Client: The target is a histidine kinase from Bacillota, with this sequence: MISKAAFCKPSGLESWRNFLNGLQEESTHGIFLMVAENTFFDYTILQPLFKEYKTLIFGGIFPGVIFEDDYYIEGVIGCSIGQPIHLEAIQSLEQFVPSNDTQGSMLILVDGRTYHIANFLYKIFETSGNGRGFIGGGAGSLHNQQQPVLFSQEGWLEQGAIIVRTTSFIGVGVGHGWQPMFGPLVVNSSEGNEIKEINWQKAFPYYQQLLWEKEKVRVEQANFFAVAKNYPFGMVKMDGSIIVRDPIRVEENGSIILVGEMPQNSIIMLLHGDKKHLISAAGEAVEQALTRYFELTNNKGKYVLMVDCISRALFLGEDFQKELRLIRQRIPKGIPLIGFLSFGEIGSNGDKYLEFYNKTTVVGVL

The starting minibinder is: KPLEEMTLEELQEKLEELLEEFMKRVAEGKARLREIRRRGGAGMKEELRRAERENYAEHEAIYNKIVAVVKELYKLLR

Structure prediction before any mutation:
């Protein structure tokens, strides 16, 4: 899928032009841009530049980008796509009507702050059948929440998505490493990403009670995320897997707001983080992706794409570097590591429902 | 005993029992998959697929009982 990748810290229009020219090759069918949020990216100037190229140019703005064993809050990774692709720009996730019987692997970028992501992914999975591999995530800005975050040559895709389809294989691995602390519990009242009640008690007061009883930790509305980032929820799926759900704020009515949806009647666990287990799970995700890719192609791959949650990276703090180094160590020499920090992650080998993950590492071998 | 005839306390106790059973079965299902992977061999992929379907069916059966109890609790608590 990816034929060339490069990293650059562009300072203006000409440095952007030089960067794009270096990515454009005779066989280039598209250019995927992963833009860290502090990068020079004035779209009113850059869109005319993008239109000078006959090649599809698309991408997202993220809190950071991953290049080899480090990450950057300023810079862009550009990926030349050396195979034919089909790009679908989606203006509204709610109004999305999937194409019939589309085969192949997909790169999926969503606006990480939009609604209806779970249903959007559900629709894709139902129509894709035996797809090869799915990887992607939510674009978003940690420090500039008013700015649009998904783009192509044709414009911004506010509250939308980009689907890139290809006949190439993608081997996918998924891991989170969060450990059950307490439960199971029942979400008896919820709507979308809002938990209203857990075990027939108001969600936030009950969460406060549990954290005090189990950890002697006080959580309040004013310090909510600073505390809650250490104690996410885990939704138990019918296949036995646990999907992490990231509580980010509370409402005055006692509801807890998540990144991602929580269906009514979900069975959940209260989770806790152990940095060693998180890092180990990221290593396992790489091994899973490499193994899957080899099974599909009898090849080691050309690139590794990592989609790692911003909330996970914030939890790990300085130890996020250890996670990146472990992943780099597990990747064969000569295969580059590229990626982005995301607001939610997408990853599947086409054998499971397409889930929107939180606090999780998704790895694709391409 | 029919769920409709249970008291609030009986339903709450039943719910706790079912939740514990559910999590126990999930753990057993994961252990089953780990053992199949550990053994490996020529039939591993097919054996994993069969075990995954069986695990899902077992988990779903318990989940449906949990939902039935939750629905009865709604009637009493609403």
């Amino acid at each position: 899928m990816i034929s060339k990748a490069a990293f650059c810290k562009p300072s203006g229009l000409e440095s952007w032009r030089n960067f794009l020219n270096g990515l454009q090759e005779e066989s280039t069918h598209g250019i995927f841009l992963m833009v860290a949020e502090n990068t020079f990216f004035d779209y009113t100037i850059l869109q005319p530049l993008f239109k000078e190229y006959k090649t599809l140019i698309f991408g997202g703005i993220f809190p950071g980008v991953i290049f080899e064993d480090d990450y950057y809050i300023e810079g862009v990774i550009g990926c030349s796509i050396g195979q034919p692709i089909h790009l679908e720009a989606i203006q509204s996730l709610e109004q999305f009507v999937p194409s019939n019987d589309t085969q192949g692997s997909m790169l999926i970028l969503v606006d990480g702050r939009t609604y209806h992501i779970a249903n959007f992914l559900y629709k894709i999975f139902e129509t894709s059948g035996n797809g090869r591999g799915f990887i992607g995530g939510g674009a978003g800005s940690l420090h500039n929440q008013q700015q649009p975050v998904l783009f192509s040559q044709e414009g911004w895709l506010e509250q939308g998505a980009i689907i890139v389809r290809t006949t190439s294989f993608i081997g996918v691995g998924v891991g989170h490493g969060w450990q059950p602390m307490f439960g199971p519990l029942v979400v008896n009242s919820s709507e979308g990403n809002e938990i209203k009640e857990i075990n027939w008690q108001k969600a936030f007061p009950y969460y406060q009670q549990l954290l005090w009883e189990k950890e002697k930790v006080r959580v309040e509305q004013a310090n909510f995320f600073a505390v809650a980032k250490n104690y996410p929820f885990g939704m138990v799926k019918m296949d036995g897997s646990i999907i992490v759900r990231d509580p980010i704020r509370v409402e005055e009515n006692g509801s807890i707001i998540l990144v991602g949806e929580m269906p009514q009647n979900s069975i959940i666990m209260l989770l806790h983080g152990d940095k060693k287990h998180l890092i180990s799970a990221a290593g396992e995700a790489v091994e899973q992706a490499l193994t899957r890719y080899f099974e599909l192609t009898n090849n080691k791959g050309k690139y590794v794409l990592m989609v790692d949650c911003i909330s996970r990276a914030l939890f790990l703090g300085e130890d996020f570097q250890k996670e990146l180094r472990l992943i780099r160590q597990r990747i064969p020499k000569g295969i580059p590591l590229i990626g982005f920090l995301s607001f939610g992650e997408i990853g599947s080998n086409g054998d499971k429902y397409l889930e929107f993950y939180n606090k999780t590492t998704v790895v694709g071998v391409l | 005993k029919p769920l409709e005839e249970m008291t609030l306390e009986e339903l709450q106790e039943k719910l706790e029992e079912l939740l514990e059973e559910f999590m126990k079965r999930v753990a057993e299902g994961k252990a089953r998959l780990r053992e199949i992977r550990r053994r490996g061999g020529a039939g591993m992929k097919e054996e994993l697929r069969r075990a995954e379907r069986e695990n899902y069916a077992e988990h779903e059966a318990i989940y449906n009982k949990i939902v039935a109890v939750v629905k009865e609790l709604y009637k009493l608590l609403r």

Consultant: All structures and outcomes here come from computation, not from experiment.

Client: If you tried L73→I in the binder, what outcome for binding would you anticipate?

Consultant: A predicted improvement, so this candidate becomes the incumbent. Both side chains rest against target W200 from helix 2. Elsewhere, binder F22 gains contact with target M238, and binder Y56 with target D239, so isoleucine's shape may let the binder settle differently.

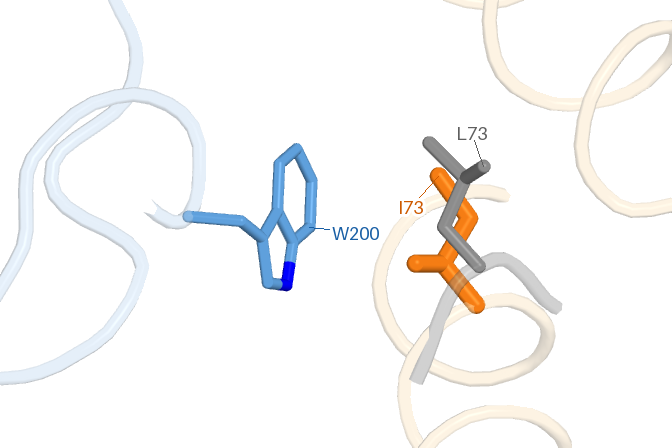
L73→I beside target W200, with the old side chain gray, the new one orange and target residues blue. In every panel, a dashed line is a polar contact in that particular model; the text goes by what most predictions agree on, which may be fewer bonds.

Client: Is F22→Y likely to make the binder stickier?

Consultant: No, it is predicted to be far less sticky. F22, on helix 1, nestles against target V236, M238 and I267, whereas the tyrosine candidate cannot be placed reliably. That greasy patch probably accommodates a hydroxyl poorly.

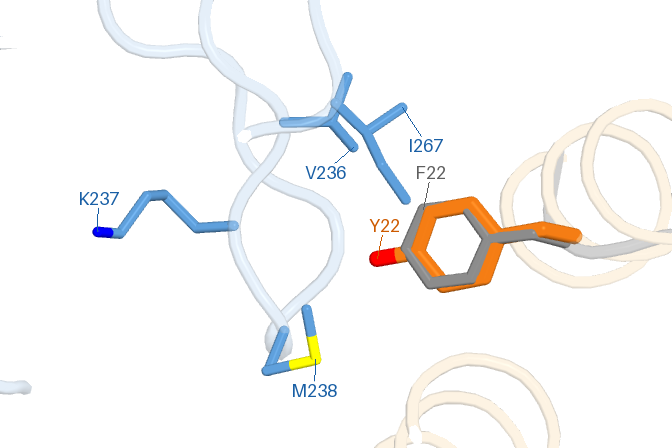
F22→Y laid onto the earlier design's pose, with target V236, K237, M238 and I267.

Client: If the E60→D candidate were made, would it lose grip?

Consultant: Yes, its predicted grip would loosen. Either acid on helix 2 only grazes target M238. Binder Y56 loses contact with target D239, but the contacts offer no clear explanation.

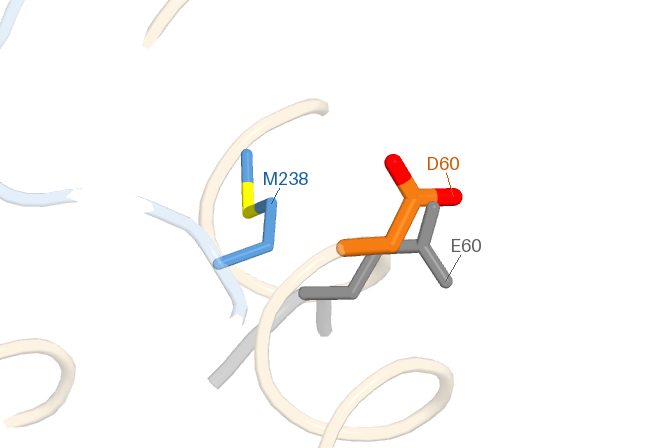
E60→D near target M238.

Client: Does Y56→R bind less or more avidly than the incumbent?

Consultant: Far less avidly, by prediction. Y56, on helix 2, lies against target M238 and D239, and with arginine no dependable binding arrangement emerges. Although D239 is acidic, this spot may need nonpolar packing more than a flexible, charged partner.

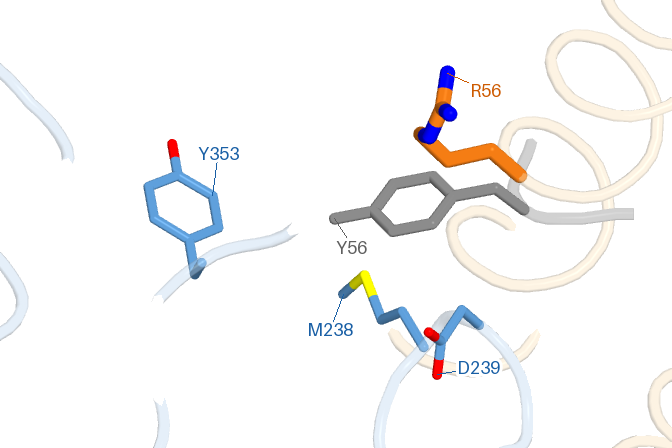
Y56→R with target M238, D239 and Y353.

Client: What would you anticipate from F22→I?

Consultant: A large decline in predicted binding. The ring that meets target V236, M238 and I267 is gone, and the binder's placement becomes uncertain. With tyrosine also failing, the patch seems to favor phenylalanine's combination of flat shape and wholly nonpolar surface.

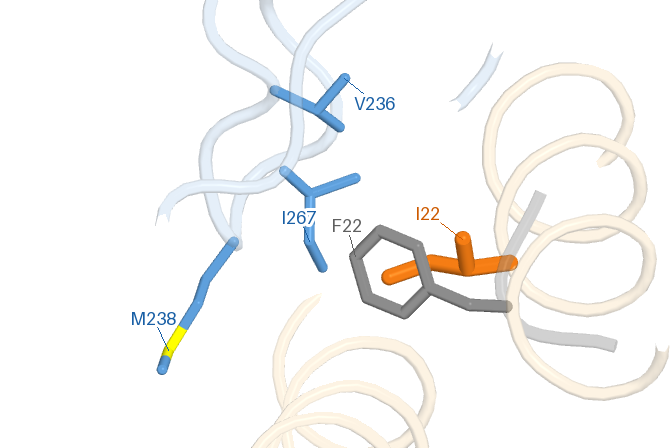
F22→I with target V236, M238 and I267.

Client: Is V26→I likely to make the binder stickier?

Consultant: Yes, much stickier in the predictions, and it becomes the incumbent. This helix 1 residue touches target G240 before and after. Glycine has no side chain, so a slightly larger binder residue may fill the space over it better.

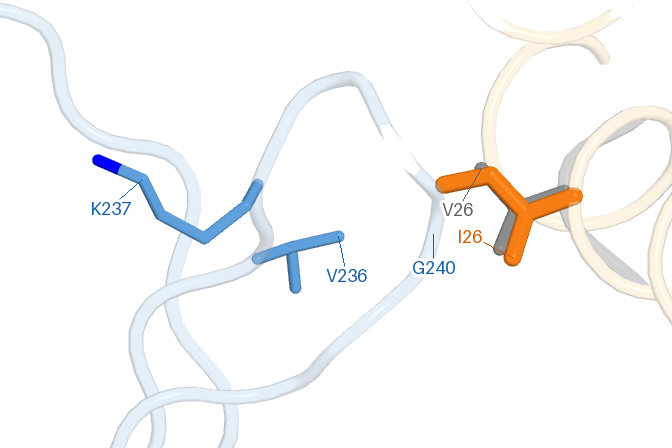
V26→I with target V236, K237 and G240.

Client: Would a candidate with Y56→L and Y63→Q lose grip?

Consultant: Yes, its grip is expected to loosen greatly, and its position on the target is unresolved. In the incumbent, Y56 covers target M238 and D239, while Y63, also on helix 2, presses on target M238 and I267 and hydrogen-bonds to the backbone of N265. Losing those rings may strip away packing, but neither mutation can be blamed alone.

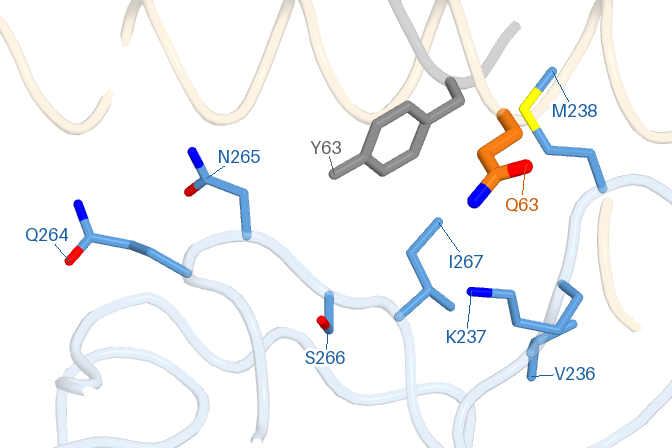
Y63→Q with target residues including M238, N265 and I267.

Client: With L19→A and V70→T, does the binder hold less or more avidly?

Consultant: Far less avidly, as modelled. On helix 1, L19 spans target P184, V186 and I267, while alanine reaches only P184. On helix 2, T70 keeps valine's contact with target W200 and adds a hydrogen bond to target N265. Binder I66 picks up target I267, and binder Y56 lets go of D239. Lost hydrophobic packing plausibly outweighs the gains, though the mutations' effects cannot be separated.

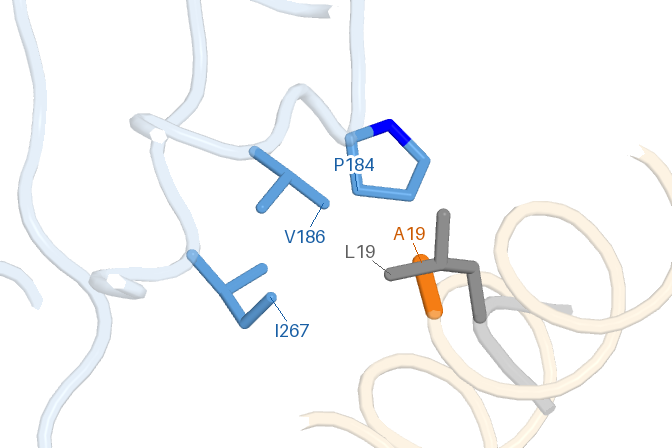
L19→A with target P184, V186 and I267.

Client: What outcome would you anticipate from L15→F with Y56→L?

Consultant: A steep predicted decline. On helix 1, F15 keeps leucine's contact with target W200 and adds V186, which binder L19 stops touching. Binder L56 retains target M238 but not D239. The new ring may crowd L19, or leucine may fit position 56 poorly, or both.

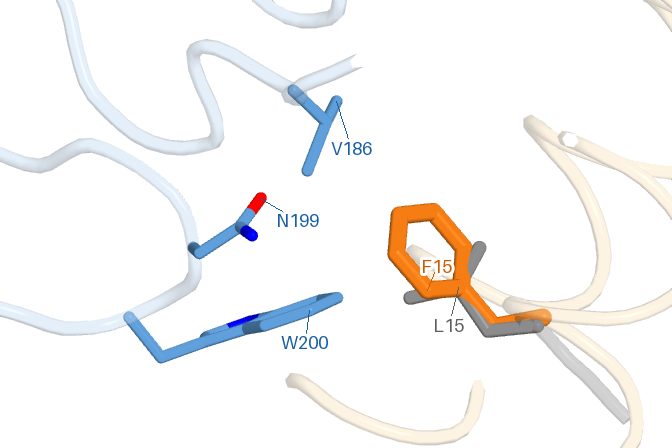
L15→F with target V186, N199 and W200.

Client: Is H59→I likely to make the binder stickier?

Consultant: No, predicted binding is about unchanged, so the incumbent stays. On helix 2, histidine leans on target M238 and hydrogen-bonds to its backbone. Isoleucine keeps only the packing, and binder Y56 loses target D239. That hydrogen bond appears dispensable when a nonpolar side chain takes over.

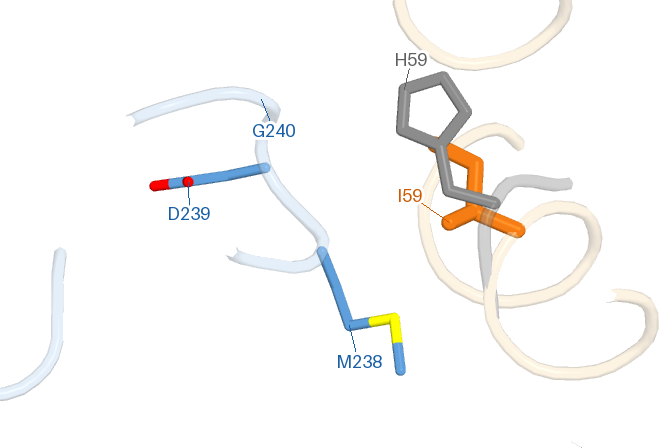
H59→I with target M238, D239 and G240.

Client: If R25→S and Y74→D were made together, would the binder lose grip?

Consultant: No, its computed grip would tighten, and both mutations enter the incumbent. Position 25, on helix 1, makes no lasting target contact either way. Y74, on helix 2, has none by this stage, but aspartate hydrogen-bonds to target W200, presumably through the indole NH. Binder Y63 also gains packing against target N265. The new bond is a plausible cause, though R25→S may contribute.

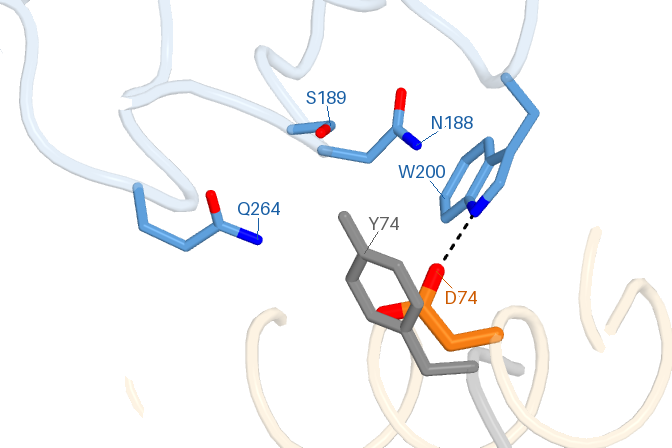
Y74→D with target N188, S189, W200 and Q264.

Client: Does Y56→V bind less or more avidly than the incumbent?

Consultant: About equally avidly, by prediction, so tyrosine stays. Valine preserves the contacts with target M238 and D239, and binder E60 now settles against M238. A ring therefore seems unnecessary here, at least in this incumbent, if the replacement maintains the packing.

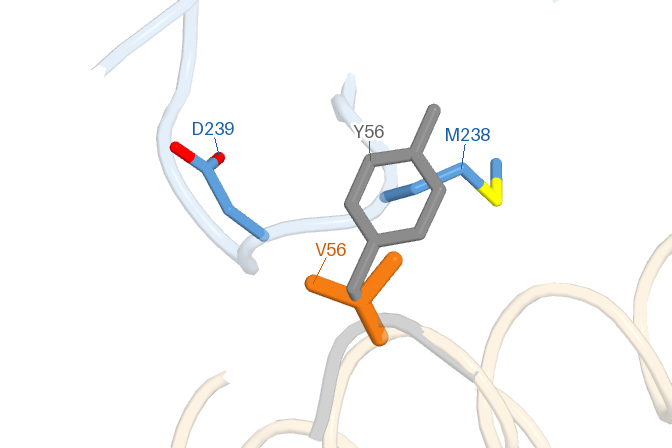
Y56→V with target M238 and D239.

Client: If you tried E60→W, what would you anticipate?

Consultant: Essentially no change in predicted binding, and glutamate remains. Tryptophan rests on target M238, which glutamate merely brushes. The position seems peripheral, where extra contact earns little, even though the shorter aspartate fares worse.

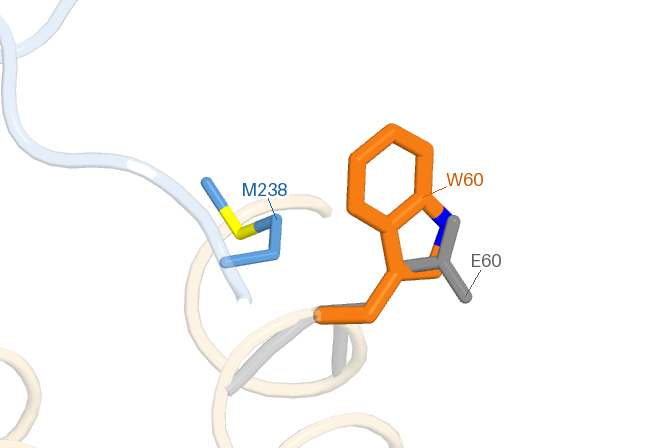
E60→W near target M238.

Client: Is I26→L likely to make the binder stickier?

Consultant: No, it is expected to stick about as well, so isoleucine is kept. I26 now sits against target V236 and G240, while leucine skims those along with K237 and M238. Binder Y56 and Y63 lose packing against target D239 and N265, respectively, without evident cost. Since leucine matches isoleucine and valine trails it, size may matter more than branching.

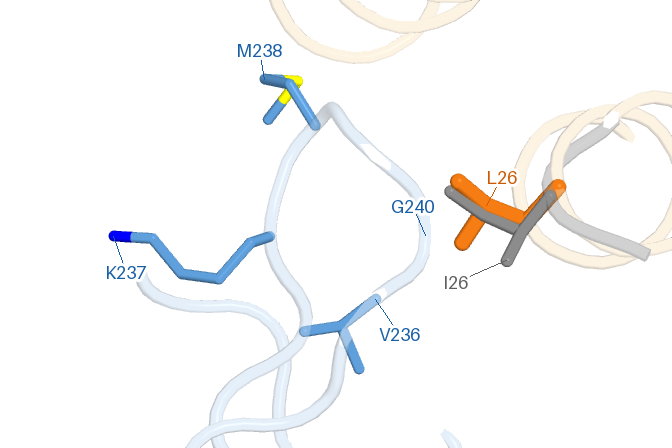
I26→L with target V236, K237, M238 and G240.

Client: Would a candidate with L15→I and L77→T lose grip?

Consultant: No, its modelled grip stays about the same, and the incumbent stands. Binder I15 keeps target W200 but gives up V186. At the end of helix 2, T77 only just reaches W200, where leucine makes solid contact. Binder Y56 also loses target D239, and binder H59 its bond to the M238 backbone. The contacts don't explain why these losses cost so little.

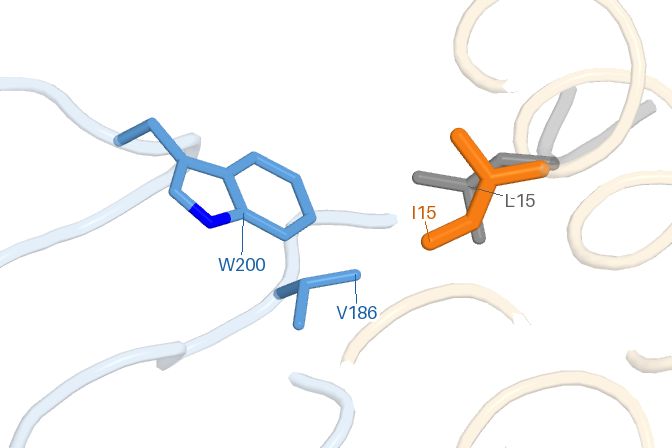
L15→I with target V186 and W200.

Client: Which design is best overall?

Consultant: The incumbent carrying L73→I, V26→I, R25→S and Y74→D. It is predicted to bind far better than the start, and its interface is modelled with confidence. Its sequence is: KPLEEMTLEELQEKLEELLEEFMKSIAEGKARLREIRRRGGAGMKEELRRAERENYAEHEAIYNKIVAVVKEIDKLLR

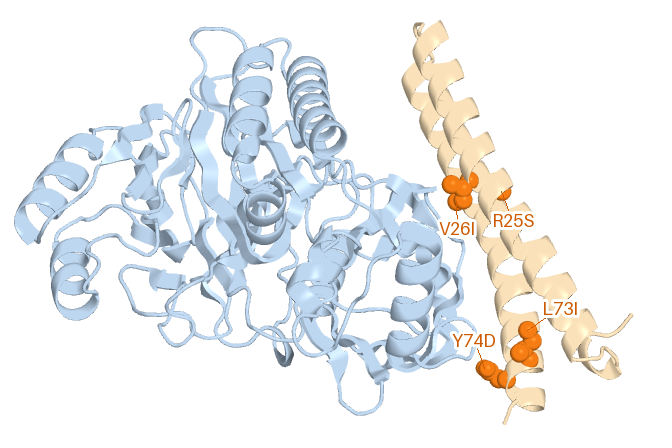
The whole final complex, with the target pale blue, the binder pale orange and side chains that differ from the start as orange spheres.

Client: What does this target want from a binder?

Consultant: The predictions favor a largely hydrophobic face across both helices. On helix 1, that means phenylalanine at 22 against target V236, M238 and I267, and isoleucine or leucine rather than valine at 26, over target G240. Binder L19 on target P184, V186 and I267 also looks worth keeping, as does Y63 on helix 2, with its bond to the target's N265 backbone, though the evidence for both comes from paired mutations.

Around target W200, they favor nonpolar packing from binder L15, V70, I73 and L77, with isoleucine preferred to leucine at 73. Aspartate at 74 adds a hydrogen bond there, its benefit seen only alongside serine at 25. Near target M238 there is more freedom: binder position 56 accepts tyrosine or valine, 59 histidine or isoleucine, and 60 glutamate or tryptophan.

The predictions disfavor tyrosine or isoleucine at 22, arginine at 56 and aspartate at 60. They also argue against combining L19→A with V70→T, or Y56→L with either Y63→Q or L15→F. On this surface, a well-fitting shape appears to count for more than simply adding bulk or hydrogen bonds.